A minibinder against a Cerasicoccus anti-sigma factor antagonist

We start with a 67-residue minibinder whose three helices lie against an anti-sigma factor antagonist from Cerasicoccus, or possibly one domain of that protein. Every structure and every effect on binding here comes from computation, with nothing measured.

The target sequence is: MELKVIRADDEVSHIALIGRMDHNGVSVVELKFLASTASRHKPTIVDMSEVTFVVSLGIRMLLGAAKSLQAQGCKIALVKTQPLVAETLRLAKLDQIFVLADTEEEALEKILAK

The starting binder is: QSIVKKILKKIKEIFDQLDDRVLKKWLNSDDDDDDDDDDDDDEISEAEQRIDEILAKYDEILEALLQ

Modelled complex:
């Protein structure tokens, strides 16, 4: 799995995850993911358009960031989540925790809303 | 496909065991660390344990699919 930083400024953290969020994929990116999201203390967008599969460890990584960002008053959005992954997240009730958005502009609007 | 529907149904059954209140309690738990309140600690530990149990069952389903 690969992580790309799209935007990291004073207002927003925006990253993309590419590949499978399986045990190996999460192990490779977890530290960079947390450093690029939770540790920045900014409203956060995670582009999931290239994520094909998520195991429990991937769900825990996303939840850990969401919990940390929520404690800092920051929202986190998942953008362009593939249909199976999106349905899994809804079934896991994570749509109550994450902003699920279809476009980057929708995600930005929602995570920056007061 | 019928197989995708069966998988989603199984996933739904597992995550239905996760109470919304349990998830929210874990999410809203502040790791202030030193609040050793026996009531709050028990509920947070139980919530984390339940999340772990459910996620482990989810992994079992996914492992079967990957094989």
């Amino acid at each position: 799995m690969e992580l790309k930083v799209i935007r990291a400024d004073d207002e927003v953290s925006h990253i993309a995850l590419i590949g499978r969020m399986d045990h190996n994929g999460v192990s490779v990116v977890e530290l960079k993911f947390l450093a690029s999201t939770a540790s920045r203390h900014k409203p956060t967008i995670v582009d999931m358009s290239e994520v094909t599969f998520v195991v429990s460890l991937g769900i825990r990584m996303l939840l850990g960031a969401a919990k940390s960002l929520q404690a800092q008053g920051c929202k986190i959005a998942l953008v362009k989540t593939q249909p199976l992954v999106a349905e899994t997240l809804r079934l896991a009730k994570l749509d109550q925790i994450f902003v699920l958005a279809d476009t980057e502009e929708e995600a930005l609007e929602k995570i920056l809303a007061k | 496909q019928s197989i995708v529907k069966k998988i989603l149904k199984k996933i739904k059954e597992i995550f239905d065991q996760l109470d919304d209140r349990v998830l929210k309690k874990w999410l809203n738990s502040d790791d202030d660390d030193d609040d050793d309140d026996d009531d709050d600690d028990d509920e947070i530990s139980e919530a984390e344990q339940r999340i772990d149990e459910i996620l482990a069952k989810y992994d079992e389903i996914l492992e079967a699919l990957l094989q």

The binder's first helix lays hydrophobic side chains on the target's Leu84, Leu91 and Ala92. Its second runs past target Lys93, Ile97 and Lys67. Its third covers the target's stretch from Phe53 to Arg60. Each round mutates the working design, meaning the best binder so far, and is compared with it.

We begin with K12R+D59Q, which is predicted to impair binding. Binder Lys12 had rested on target Leu91, and Asp59 had hydrogen-bonded to the side chain and backbone of target Ser56. The variant cannot be placed reliably, so we cannot say what replaces those contacts or which mutation is responsible. We keep the starting design.

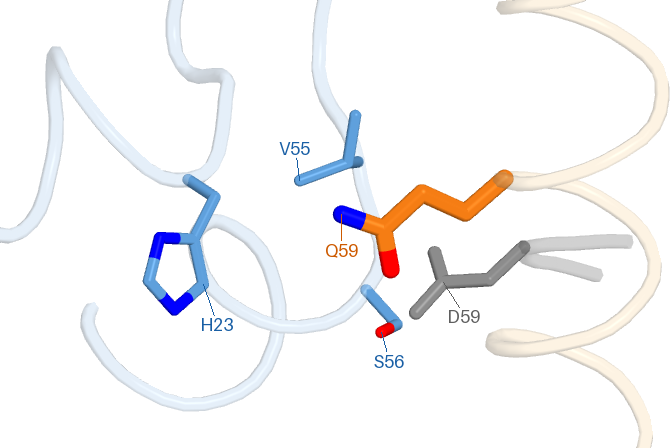
D59Q, overlaid on the earlier design's pose near target His23, Val55 and Ser56, with the old side chain gray, the new one orange and target residues blue. Dashes in these pictures mark polar contacts in a single prediction; some don't hold up in repeat predictions, and the text doesn't count them.

With D20L+L65Y, the modelled interaction gets stronger. Binder Asp20 gives up a salt bridge to target Lys93, while the new leucine lies against both Lys93 and Gln96, and the backbone of that lysine or of binder Phe15 joins in a new hydrogen bond between the two. Covering the lysine's hydrocarbon stem may be worth more than pairing with its charge. Tyr65 has no steady target contact here, but we cannot separate the mutations. Both enter the working design.

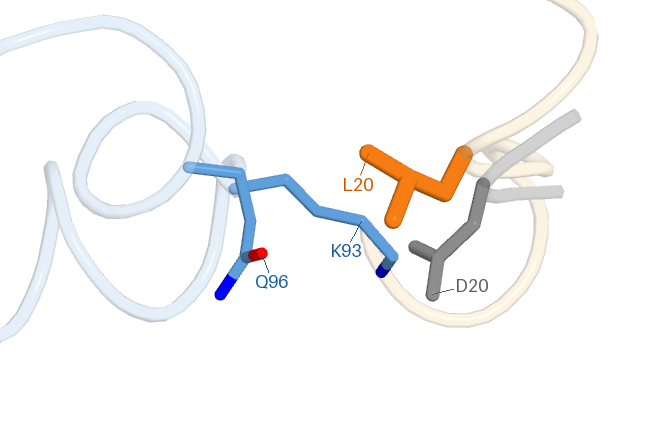
D20L beside target Lys93 and Gln96.

Next comes V4M, which leaves predicted binding about where it was. Valine only grazes target Leu84, and the longer methionine settles against it. That extra contact seems to add little, and we keep valine.

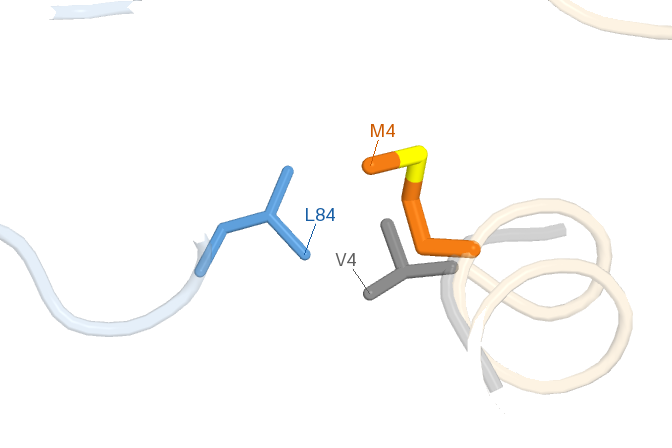
V4M beside target Leu84.

V4M+L27W is likewise expected to bind about as well as the working design. Met4 again meets target Leu84. Binder Leu27 had touched target Lys67 and Ile97, and tryptophan extends the footprint to Ala66 and Gln70, adding a backbone hydrogen bond with Gln70. Binder Asn28 loses its own bond to Gln70, however, so gains and losses may cancel. Neither mutation is kept.

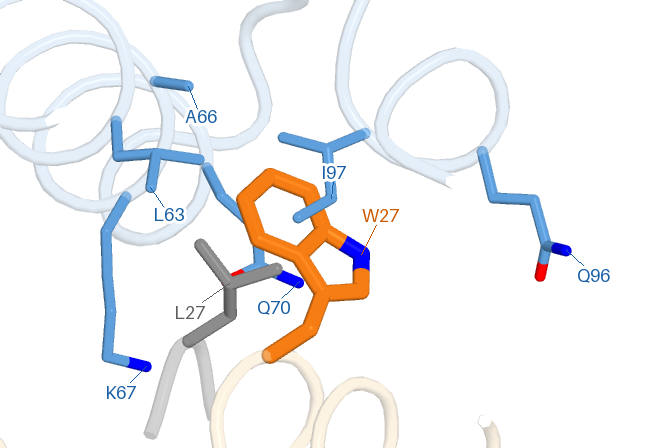
L27W among target Leu63, Ala66, Lys67, Gln70, Gln96 and Ile97.

E48K+Y58A gives a poorer predicted binder, with no dependable pose. Binder Glu48 had formed a salt bridge with target Arg60, which a lysine would be expected to repel. Tyr58 had hydrogen-bonded to the backbone of target Val54 and nestled against Val55, Ser56, Ile59 and Thr88, a space alanine cannot fill. Either loss could explain the result, and we discard the pair.

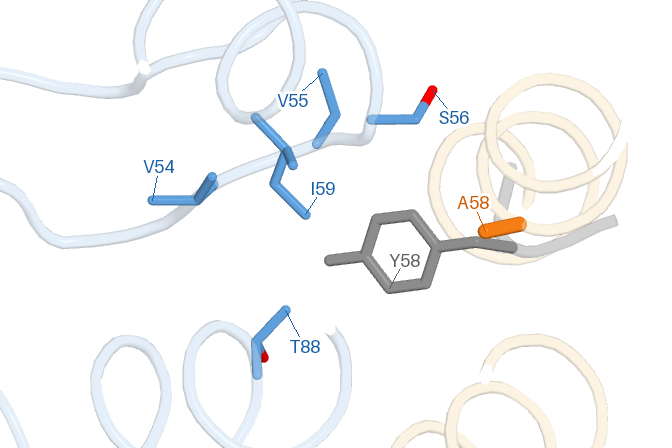
Y58A facing target Val54, Val55, Ser56, Ile59 and Thr88.

Under L20Q+D52E, the modelled interaction gets weaker. Binder Gln20 still touches target Lys93 but no longer Gln96, and Phe15 loses its contact with target Leu91 and its backbone hydrogen bond with Lys93. Glu52 preserves the salt bridge to target Arg60. This fits a preference for a hydrophobic residue at binder position 20, though Glu52 may share the blame. The working design stands.

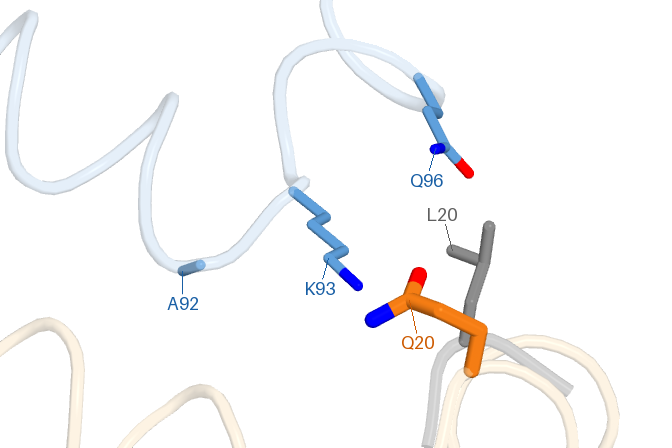
L20Q near target Ala92, Lys93 and Gln96.

L18A+E48V is expected to be a weaker binder, and its placement is uncertain. Binder Leu18 had made a backbone hydrogen bond with target Lys93, which alanine could in principle keep. Valine cannot keep the salt bridge from Glu48 to target Arg60. Both variants lacking Glu48 have lost a clear pose, which suggests the acid matters, although each carries another mutation. We drop this pair too.

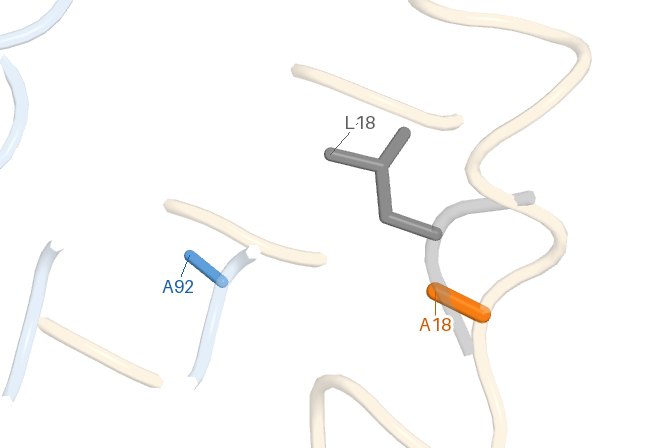
L18A near target Ala92.

For L23I+D59H, predicted binding is essentially unchanged. Binder Ile23 holds on to target Ile97 but lets go of Leu63, and His59 merely brushes target Ser56, without aspartate's hydrogen bonds. Those bonds look dispensable here, so their loss alone probably does not explain our first round. The working design stays as it is.

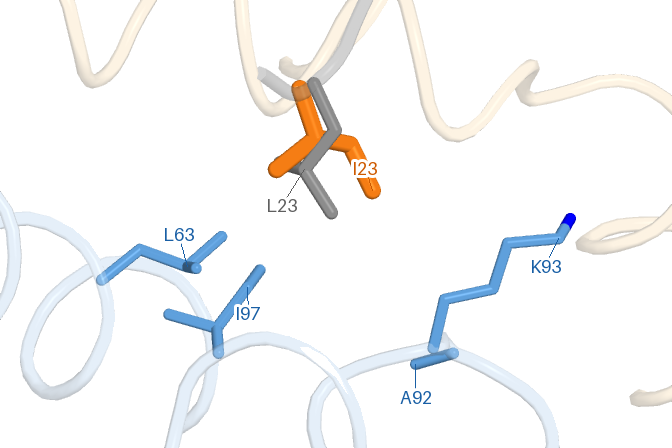
L23I among target Leu63, Ala92, Lys93 and Ile97.

Now take I7F+L27W, a much better predicted binder. Binder Ile7 had no steady target contact, whereas phenylalanine reaches target Leu84. Trp27 again spreads over target Ala66, Lys67, Gln70 and Ile97, this time with a backbone hydrogen bond to Lys67. Binder Ile11 picks up target Thr88, and Leu23 trades Leu63 for Lys93 and Leu94. Since L27W brought no gain alongside V4M, we may suspect Phe7 or the combination, but Phe7 is not tested alone. Both mutations are carried forward.

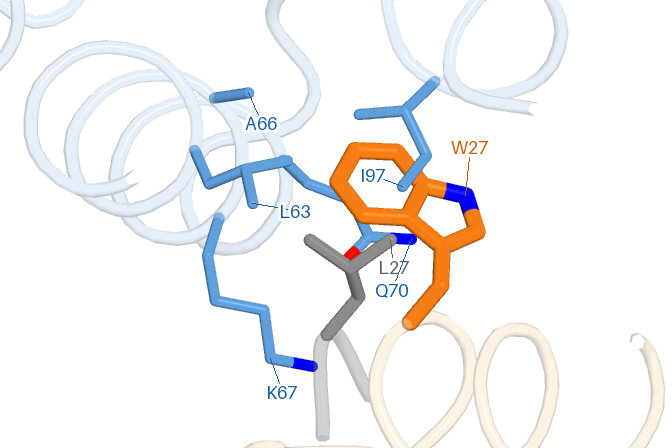
L27W beside target Leu63, Ala66, Lys67, Gln70 and Ile97.

Q1S is predicted to improve binding. Neither glutamine nor serine at the binder's tip holds a steady contact with the target, so the contacts offer no explanation. Ser1 joins the working design.

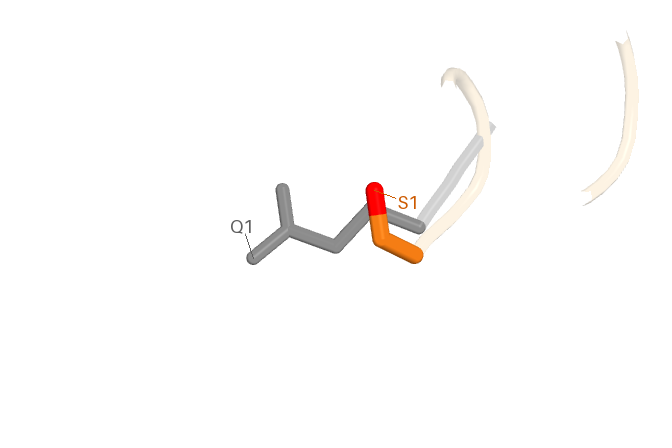
Q1S, with no target residue near enough to be drawn.

With L8F+F15L, the modelled interaction gets far weaker. Binder position 8 still meets target Leu84 and Glu87, and position 15 still meets Leu91 and Ala92, but its backbone hydrogen bond with Lys93 disappears. Binder Ile11, Leu23 and Leu55 also lose touch with target Thr88, Lys93 and Ile59, respectively. Moving the aromatic bulk along the first helix may unseat the binder more broadly. We retain Leu8 and Phe15.

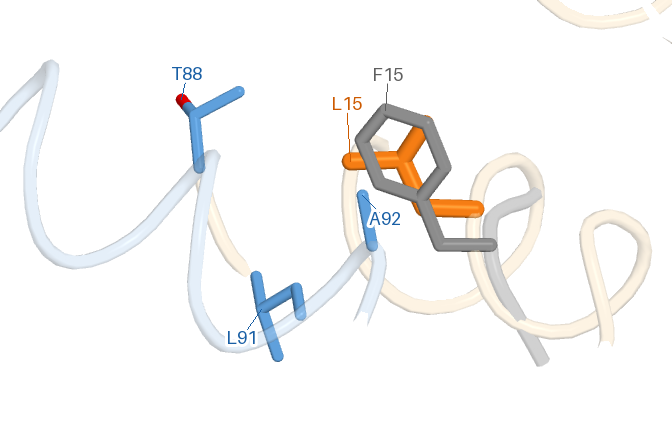
F15L facing target Thr88, Leu91 and Ala92.

S29Y makes no real difference to predicted binding. Binder Tyr29 keeps the backbone hydrogen bond with target Lys67 and loses the one from serine's side chain, which apparently contributes little. We keep serine.

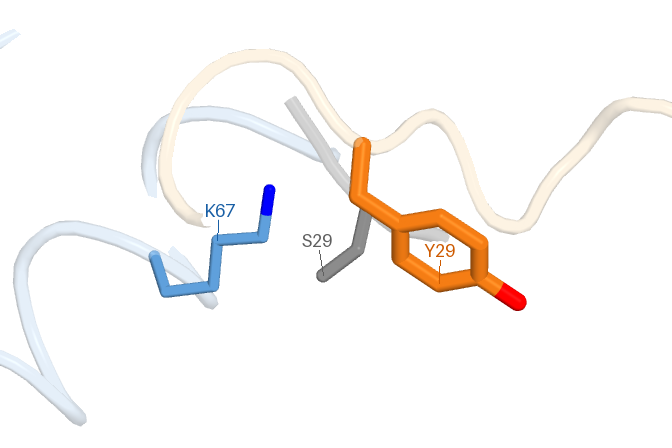
S29Y beside target Lys67.

W27F+S29A comes out as a comparable predicted binder. Binder Phe27 covers the same target residues as tryptophan, while Ala29 hardly reaches target Lys67. The hydrogen bonds to that lysine from binder positions 26, 27 and 29 go, and Asn28 regains its bond to target Gln70. This edge seems forgiving, and the working design is unchanged.

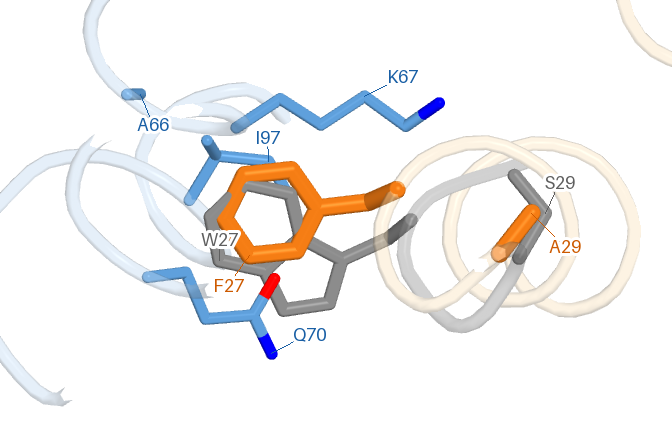
W27F+S29A against target Ala66, Lys67, Gln70 and Ile97.

I11M+D52E is predicted to impair binding. Binder Ile11 had touched target Thr88 and Leu91, and methionine keeps only Thr88. Glu52 now barely reaches target Arg60, losing the salt bridge. Both variants containing D52E fare worse, but one retains that bridge and both carry another mutation, so the cause remains open. We keep neither change.

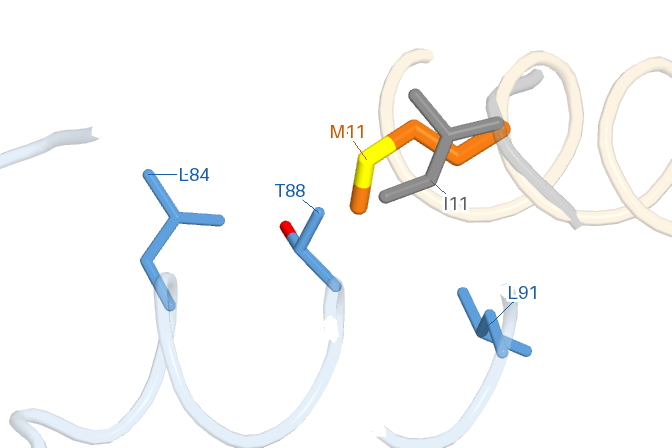
I11M near target Leu84, Thr88 and Leu91.

After D16N, the modelled interaction holds steady. Binder position 16 only skims target Lys93 as either aspartate or asparagine, so its charge seems unimportant. Asp16 stays.

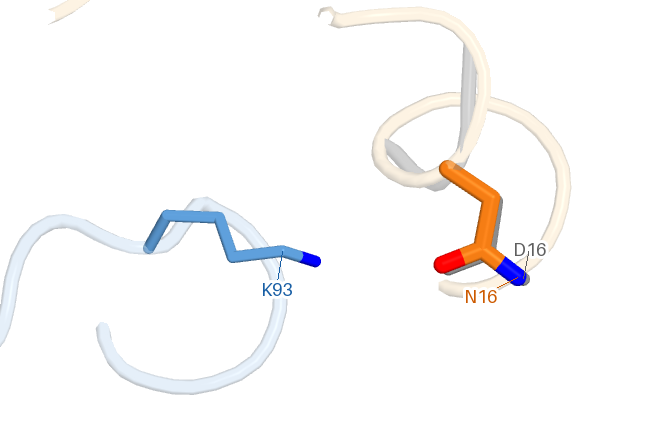
D16N near target Lys93.

L62I is expected to be a weaker binder. Binder Leu62 lies on target Val55, whereas isoleucine meets Phe53 instead. Elsewhere, binder Ile11 loses target Thr88 while Leu8 gains Leu91. The two side chains are the same size, so isoleucine's branching nearer the backbone probably spoils the fit. We keep leucine.

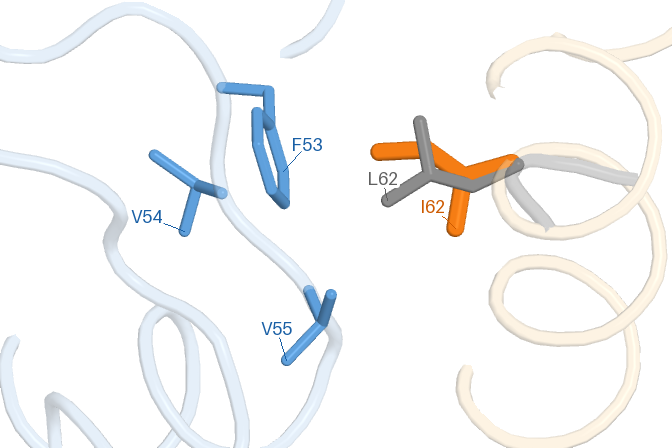
L62I beside target Phe53, Val54 and Val55.

The best design overall therefore carries Q1S+I7F+D20L+L27W+L65Y. It is a far better predicted binder than the start, with a confidently modelled interface in which Tyr65 now also rests on target Leu84.

Its sequence is: SSIVKKFLKKIKEIFDQLDLRVLKKWWNSDDDDDDDDDDDDDEISEAEQRIDEILAKYDEILEAYLQ

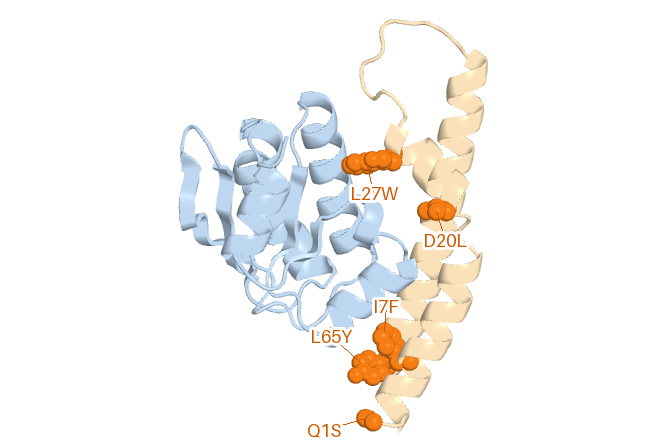
The final complex, with the target pale blue, the binder pale orange and the side chains that differ from the start as orange spheres.

So what does this target want? The predictions favor closely fitted hydrophobic cover over its Leu84, Thr88, Leu91 and Ala92, supplied by binder Phe7, Leu8, Ile11 and Phe15. Around target Lys93, Gln96 and Ile97, they favor leucine at binder position 20 and accept leucine or isoleucine at 23. At binder position 27, either tryptophan or phenylalanine serves, and the nearby hydrogen bonds to target Lys67 appear optional.

On the binder's third helix, the predictions favor Tyr58 and Leu62 against target Val55 and its neighbors, and probably acidic residues near target Arg60, namely Asp52 and Glu48, though the latter's salt bridge is not among the final contacts. They argue against isoleucine at binder position 62, against removing Glu48, and most strongly against exchanging Leu8 and Phe15. Apart from the leucine at 62, these preferences rest on paired mutations, so we should hold them as inferences.